Mutations in a nanobody against a Streptomyces CAP domain-containing protein

The target is a CAP domain-containing protein from Streptomyces: MVNTERARQGCKPVTVNAKLQAAAQAHSDDMAARNYYEHDTPEGVGPGARMTAAGYHWSTWGENIYKSPKDAQTAMDGWMKSPGHRDNILNCAFKEIGVGINMSANGPWWTQDFGAAS

The starting nanobody, numbered sequentially rather than by an antibody scheme, is: QLQLVESGGGLVQPGGSLRLSCEASGFVSLINFMGWYRQAPGKQRELVAFITTKGSIHYADSVKGRFTISRDNAKNTVYLQMNSLRPEDTAIYYCAAEVRIGNTGTLYWGKGTPVTVSS

A model of the two together, with the target as the first chain:
């Protein structure tokens, strides 16, 4: 779990936010449906824009994505081995999280959205 | 340091129109999207509209069909055309911009421009 790794860093735990969850799930679904693996949609809509459109009022955000892990532990292990992805997980400024998973045959697709409310 | 300067606010009758401008300076190459929020007295700040650097646009349901956001990349300026204004549109309108580095973004705010819609 993300909060186990954050506790080792001395960060407060993140809590699930429904709007971040909706944004993360929609992005995983869109990546699966249109078969692209990027933070930005083909139209150039990035994570901050998606979170804003979902109604999340962030001051700062972070996003991790991953394609192919078959379960949460595999996705988490991969993110923790990647410095940029690990930095999002261990960023003590984030207070909220949402995770989206799409289990389509061309995936699975994982999106992990972090935020600090404004 | 990124600076956002709003202009164009004022007093207008219901049914009237206003055009807001927001000019960005400093760090402008790192801006990923720009937009407008508003805050009525005693209410939370709410999204009005945003536009990304590639031209993707989003409107809040309450303003869709009445407000149009656009931008002039050469001037680092975004505009909000507000038509068919209603008293409930009365608020301080804030320009906001996202500065993005990699997979992380931070939102910056202007000082706001007041809009009053009143008979």
């Amino acid at each position: 779990m993300v909060n186990t790794e954050r506790a080792r860093q001395g960060c407060k735990p993140v809590t699930v936010n429904a709007k971040l969850q909706a944004a993360a799930q929609a992005h995983s679904d869109d990546m699966a449906a249109r078969n692209y693996y990027e933070h930005d949609t083909p139209e150039g809509v990035g994570p901050g824009a998606r979170m804003t459109a979902a109604g999340y009022h962030w001051s700062t955000w972070g996003e991790n994505i991953y394609k192919s892990p078959k379960d949460a532990q595999t996705a988490m292990d991969g993110w923790m081995k990647s410095p940029g992805h690990r930095d999002n997980i261990l960023n003590c400024a984030f207070k909220e999280i949402g995770v989206g998973i799409n289990m389509s045959a061309n995936g699975p697709w994982w999106t992990q959205d972090f935020g600090a409310a404004s | 340091q990124l600076q956002l300067v709003e202009s164009g606010g004022g007093l207008v009758q219901p049914g009237g129109s206003l055009r807001l401008s927001c000019e960005a300076s400093g760090f402008v190459s790192l801006i990923n999207f720009m937009g407008w929020y508003r805050q009525a007295p005693g209410k939370q700040r709410e999204l009005v509209a945003f536009i990304t650097t590639k031209g993707s646009i989003h409107y809040a349901d309450s303003v869709k069909g009445r407000f149009t956001i656009s931008r002039d990349n050469a001037k680092n300026t975004v505009y909000l055309q507000m038509n068919s204004l209603r008293p409930e549109d009365t608020a301080i309108y804030y320009c906001a911009a996202e500065v993005r580095i990699g997979n992380t973004g931070t939102l910056y705010w202007g000082k706001g421009t007041p809009v009053t819609v009143s008979s």

Every structure and every effect on binding described here comes from computation, and none has been measured.

1. The binder's Lys54, in CDR2, rests against the target's Gly44, so what does the mutation Lys54Arg do? Predicted affinity is about the same, and the starting design remains the baseline. Arginine keeps that contact and hydrogen-bonds to the backbone of target Pro42, while binder Thr104 loses its hydrogen bond to target Asn88. The gain and the loss may offset each other.

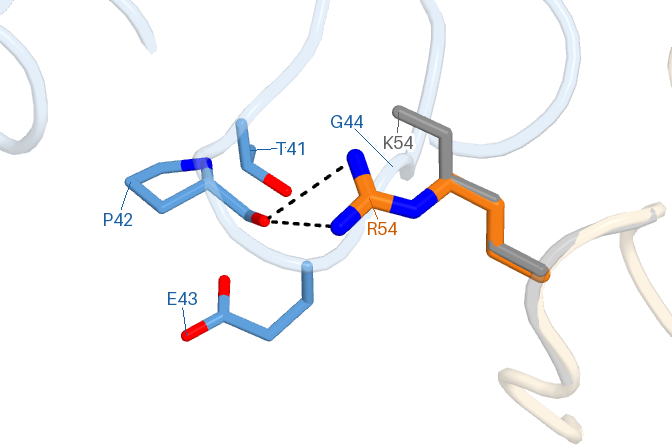
Lys54Arg, with the old side chain in gray, the new one in orange, and target Thr41, Pro42, Glu43 and Gly44 in blue. Only one of the repeated predictions is pictured each time, with dashes for its possible hydrogen bonds; a bond that most other predictions lack is treated as absent in the text.

2. In CDR3, binder Glu98 lies against target Trp58 and Trp61 and hydrogen-bonds to the latter. What happens when Glu98Asp shortens it? Predicted affinity is higher, and this design becomes the baseline. Aspartate keeps the Trp58 contact and the hydrogen bond, though it no longer packs against Trp61, and binder Thr104 switches its hydrogen bond from target Asn88 to the Trp61 backbone. The shorter acid may let the loop settle more comfortably.

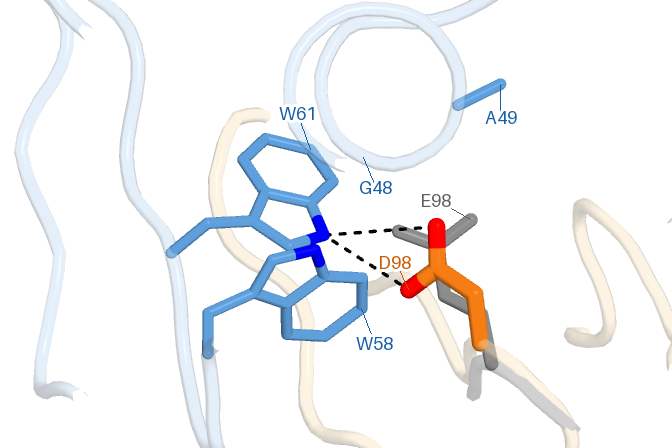
Glu98Asp beside target Gly48, Ala49, Trp58 and Trp61.

3. How does Lys54Arg/Leu107Gly fare, given that binder Lys54 touches target Glu43 and Gly44, while binder Leu107 leans on target Trp58 and pairs its backbone with Ser59? This design has lower predicted affinity, so neither mutation is kept. Arg54 again reaches target Pro42, and binder Tyr37 meets target His57. Gly107 retains the backbone bond but gives up Trp58, and binder Asn103 loses a hydrogen bond to target Asn88. Since Lys54Arg alone was neutral, the missing leucine side chain is the likelier cause.

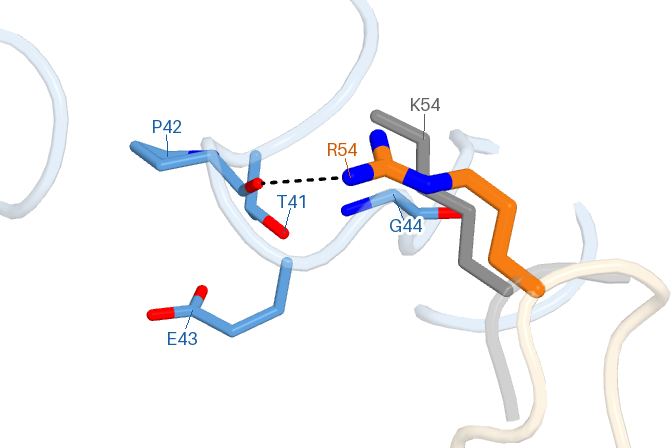
Lys54Arg near target Thr41, Pro42, Glu43 and Gly44.

4. Binder Asn32, in CDR1, only grazes target Gly46. What comes of putting a larger residue there with Asn32Tyr? Predicted affinity is lower, and the baseline stands. Tyrosine merely brushes target Asp40. Binder Phe50 loses contact with target Ala53, and binder Thr104 trades its bond to target Trp61 for one to Asn88. The ring seems to shift the interface without finding a useful surface of its own.

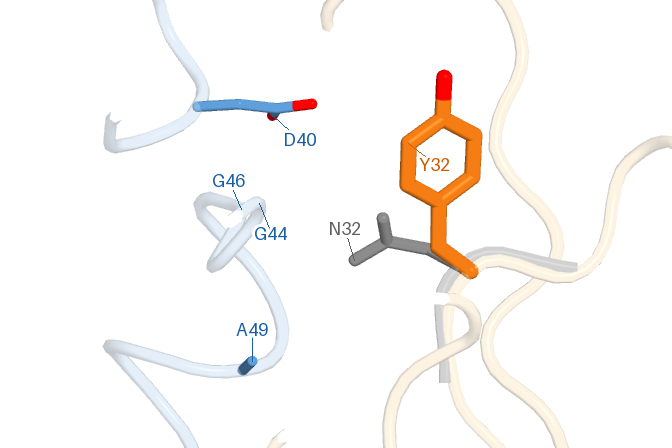
Asn32Tyr with target Asp40, Gly44, Gly46 and Ala49.

5. Next door, binder Phe33 sits against target Gly48, Ala49 and Trp58. Does the hydroxyl added by Phe33Tyr matter? It leaves predicted affinity essentially unchanged, so phenylalanine stays. Tyrosine preserves those contacts and both touches and hydrogen-bonds to target Thr52. The ring probably does most of the work, with the new bond only repaying the cost of taking the hydroxyl out of water.

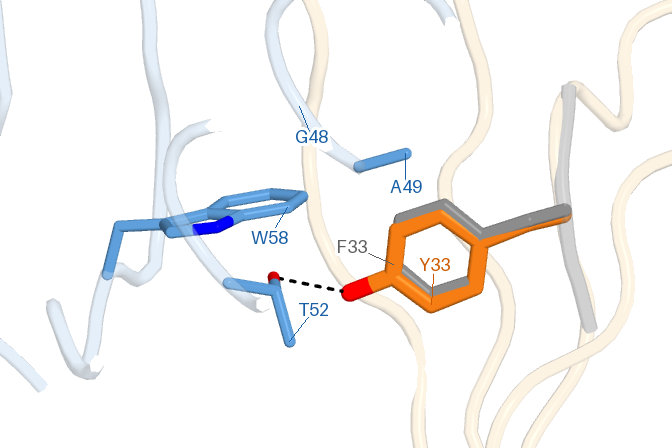
Phe33Tyr among target Gly48, Ala49, Thr52 and Trp58.

6. And what if Phe33Asn offers that same target patch of Gly48, Ala49 and Trp58 a small amide? The result is lower predicted affinity, and the mutation is dropped. Asparagine scarcely reaches Gly48 and Ala49 and misses Trp58, while binder Asn103 loses its hydrogen bond to target Asn88. Taken with the tyrosine result, this suggests that the largely nonpolar patch is best covered by an aromatic ring.

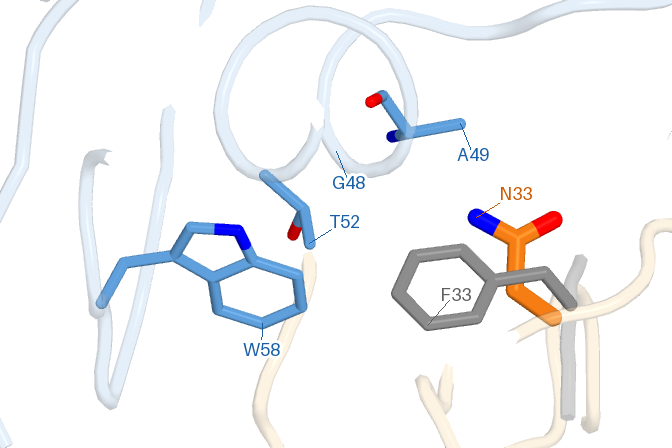
Phe33Asn facing target Gly48, Ala49, Thr52 and Trp58.

7. Binder Thr104 hydrogen-bonds to the backbone of target Trp61. What follows when Thr104Phe puts a nonpolar ring in its place? Predicted affinity hardly moves, and the baseline keeps threonine. Phenylalanine lies against target Thr60 and Phe94, and binder Thr106 also meets Thr60. However, the threonine's bond is gone, as are those from binder Asn103 to target Asn88 and from binder Gly105 to target Thr60. New packing appears to balance lost hydrogen bonding.

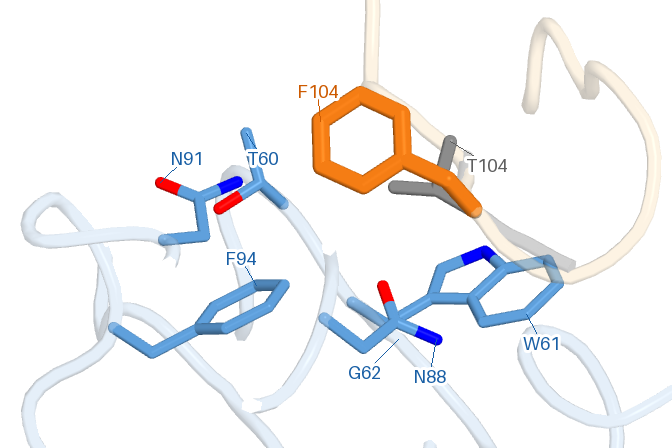
Thr104Phe with target residues including Thr60, Trp61, Asn88 and Phe94.

8. Binder Gly105 uses its backbone to hydrogen-bond with target Thr60 and the main chain of Trp61. What does a side chain bring here, in Gly105Tyr? Predicted affinity is far lower, and glycine stays. The model cannot place this binder reliably, so its contacts are unknown. A plausible reading is that the loop runs too close to the target strand to leave room for a ring.

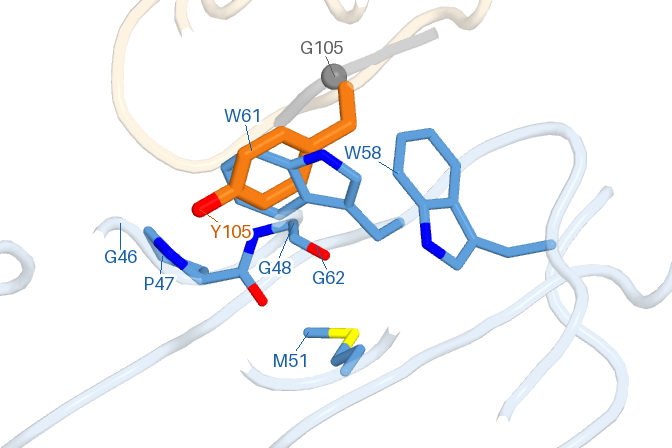
Gly105Tyr laid onto the earlier design's pose, with target residues including Pro47, Met51, Trp58 and Trp61.

9. Would a nonaromatic side chain, Gly105Leu, behave differently where the glycine meets target Thr60 and Trp61? It too gives far lower predicted affinity and is set aside. Again no dependable bound arrangement emerges. The difficulty therefore seems to go beyond aromatic rings: the position may need glycine's small size, or a backbone shape that glycine adopts most easily.

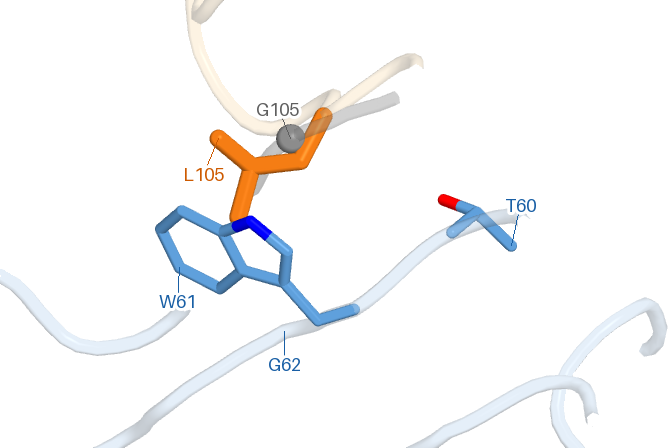
Gly105Leu laid onto the earlier design's pose, beside target Thr60, Trp61 and Gly62.

10. Lys54Asn/Leu107Trp shortens the binder residue touching target Glu43 and Gly44 and enlarges the one at target Trp58 and Ser59. Where does that leave the design? Its predicted affinity is far lower than that of the baseline, which is retained. The complex is too uncertain to read contacts from. Tryptophan might crowd target Trp58, but neither mutation is tested alone, so the loss cannot be assigned to either.

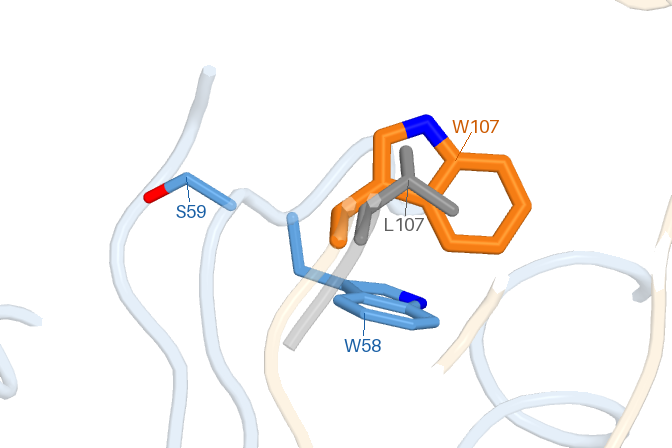
Leu107Trp next to target Trp58 and Ser59.

11. What about Leu107Met, which swaps the branched leucine at target Trp58 and Ser59 for an unbranched side chain of similar size? Predicted affinity comes out higher, and Met107 joins Asp98 in the baseline. Methionine keeps both the Trp58 packing and the backbone bond to Ser59, while binder Asn103 loses a hydrogen bond to target Asn88. These contacts do not explain the gain, though a flexible, sulfur-containing chain may fit the indole ring more closely.

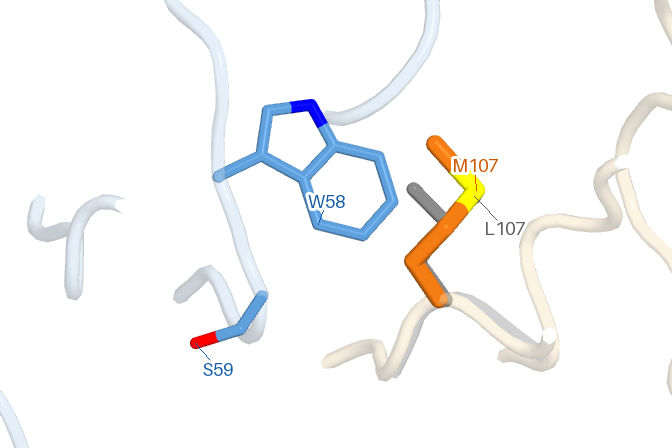
Leu107Met next to target Trp58 and Ser59.

12. How does the interface respond to Thr104Arg, which puts a long, charged side chain where threonine bonds to the backbone of target Trp61? There is no real change in predicted affinity, and the baseline holds. Arginine makes only glancing contact with target Trp61, Gly62, Gly84, Asp87, Asn88 and Asn91, forming no salt bridge. As with phenylalanine, the threonine's hydrogen bond appears dispensable.

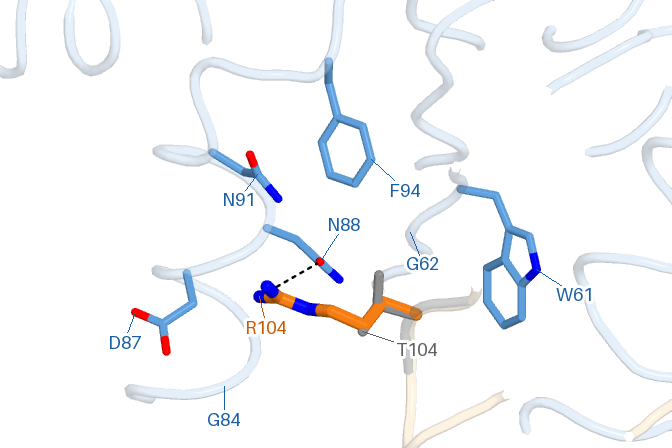
Thr104Arg with target residues including Trp61, Gly84, Asp87, Asn88 and Asn91.

13. Binder Asp98 touches target Trp58 and hydrogen-bonds to Trp61. What does Asp98Asn do, keeping the shape while removing the charge? Predicted affinity is far lower, so aspartate stays. Asparagine makes the same contacts, and the only loss is between binder Phe33 and target Thr52, which hardly explains so large a drop. Since glutamate is also workable here, negative charge may matter, even though no salt bridge to the target is seen.

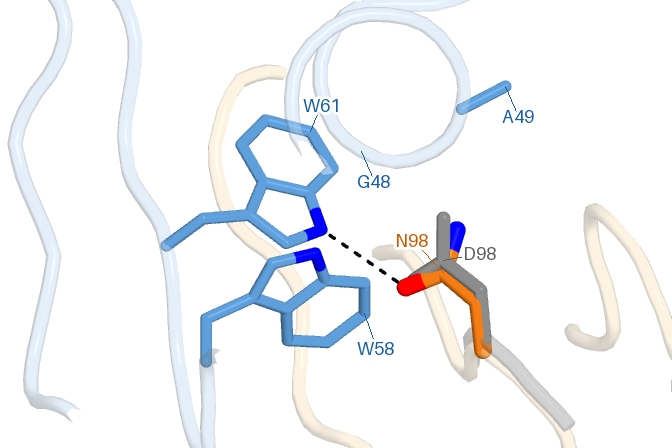
Asp98Asn beside target Gly48, Ala49, Trp58 and Trp61.

14. Binder His58 rests on target Ala53, and binder Gly105 bonds to target Thr60 and Trp61. What results from changing both, in His58Ser/Gly105His? The pair has far lower predicted affinity and is not carried forward. No trustworthy placement on the target is found. This fits the other replacements of Gly105, although losing the histidine at position 58 could also contribute.

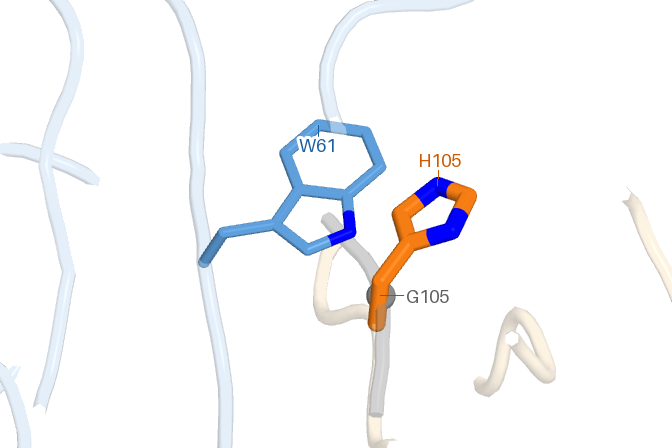
Gly105His beside target Trp61.

15. In CDR2, binder Lys54 touches target Gly44, and binder Ser56 hydrogen-bonds to the backbone of target Glu43. What is the effect of Lys54Arg/Ser56Val? Higher predicted affinity brings both mutations into the baseline. Arginine bonds to the backbone of target Pro42 and lies along Glu43 and Gly44, while valine exchanges the serine's bond for nonpolar contact with target Val45. Lys54Arg was neutral on an earlier baseline, which points toward the valine or the combination, but Ser56Val is never tested alone.

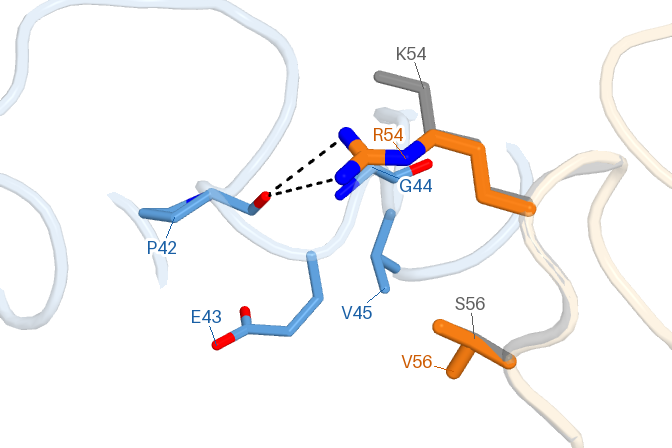
Lys54Arg/Ser56Val along target Pro42, Glu43, Gly44 and Val45.

16. Binder Asp98 has aromatic partners in target Trp58 and Trp61, so how does the aromatic replacement Asp98Phe do? Predicted affinity is far lower, and the baseline is unchanged. The model settles on no reliable complex. Phenylalanine adds bulk while removing both the charge and the hydrogen bond, and the results at this position together suggest a preference for a compact acid.

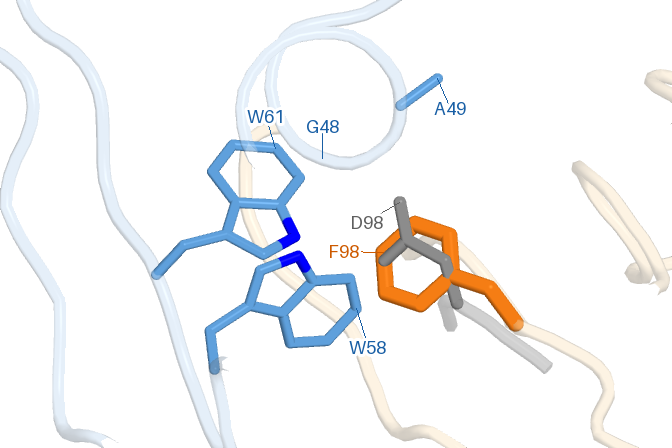
Asp98Phe beside target Gly48, Ala49, Trp58 and Trp61.

17. With CDR2 altered and binder Thr104 still bonded to the backbone of target Trp61, does Thr104Arg act any differently? Predicted affinity is once more about level with the baseline, so threonine remains. This time arginine packs against target Asn88. That contact may make up for the lost bond, or the position may simply contribute little through its side chain.

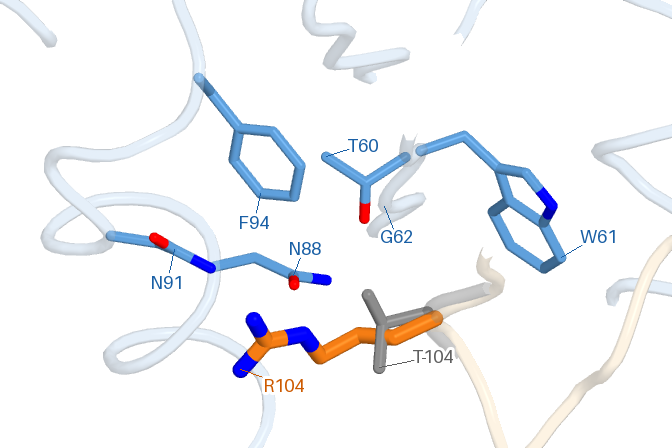
Thr104Arg with target residues including Thr60, Trp61, Asn88 and Phe94.

The best design overall carries Lys54Arg/Ser56Val/Glu98Asp/Leu107Met, with a confidently modelled interface and far higher predicted affinity than the start: QLQLVESGGGLVQPGGSLRLSCEASGFVSLINFMGWYRQAPGKQRELVAFITTRGVIHYADSVKGRFTISRDNAKNTVYLQMNSLRPEDTAIYYCAADVRIGNTGTMYWGKGTPVTVSS

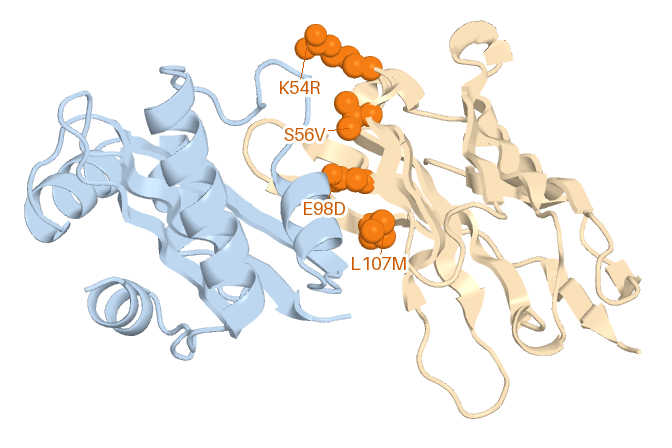
The whole final complex, with the target in pale blue, the binder in pale orange and the side chains that differ from the start as orange spheres.

What, then, does this target want from a binder? The predictions favor a CDR3 that runs closely along the target strand from Ser59 to Asn64, with binder Asn103, Gly105 and Met107 pairing their backbones with target Glu63, Trp61 and Ser59. They favor glycine at 105, a short acid at 98 beside target Trp58 and Trp61, and methionine over leucine at 107. Binder Arg100, which is never varied, adds a salt bridge to target Asp40. Position 104 is permissive, accepting threonine, phenylalanine or arginine about equally.

Outside CDR3, the predictions favor an aromatic ring at binder position 33, covering target Gly48, Ala49, Thr52 and Trp58. Binder Leu47, Phe50 and His58 also lie against the target helix that holds Thr52 and Ala53, though their separate contributions are untested. Arginine at 54 together with valine at 56 suits the target loop from Pro42 to Val45. The changes to avoid, on these predictions, are a bulky residue at 105, an uncharged one at 98, a small polar one at 33 and tyrosine at 32. Glycine and tryptophan at 107 also look unfavorable, although each appears only alongside another mutation.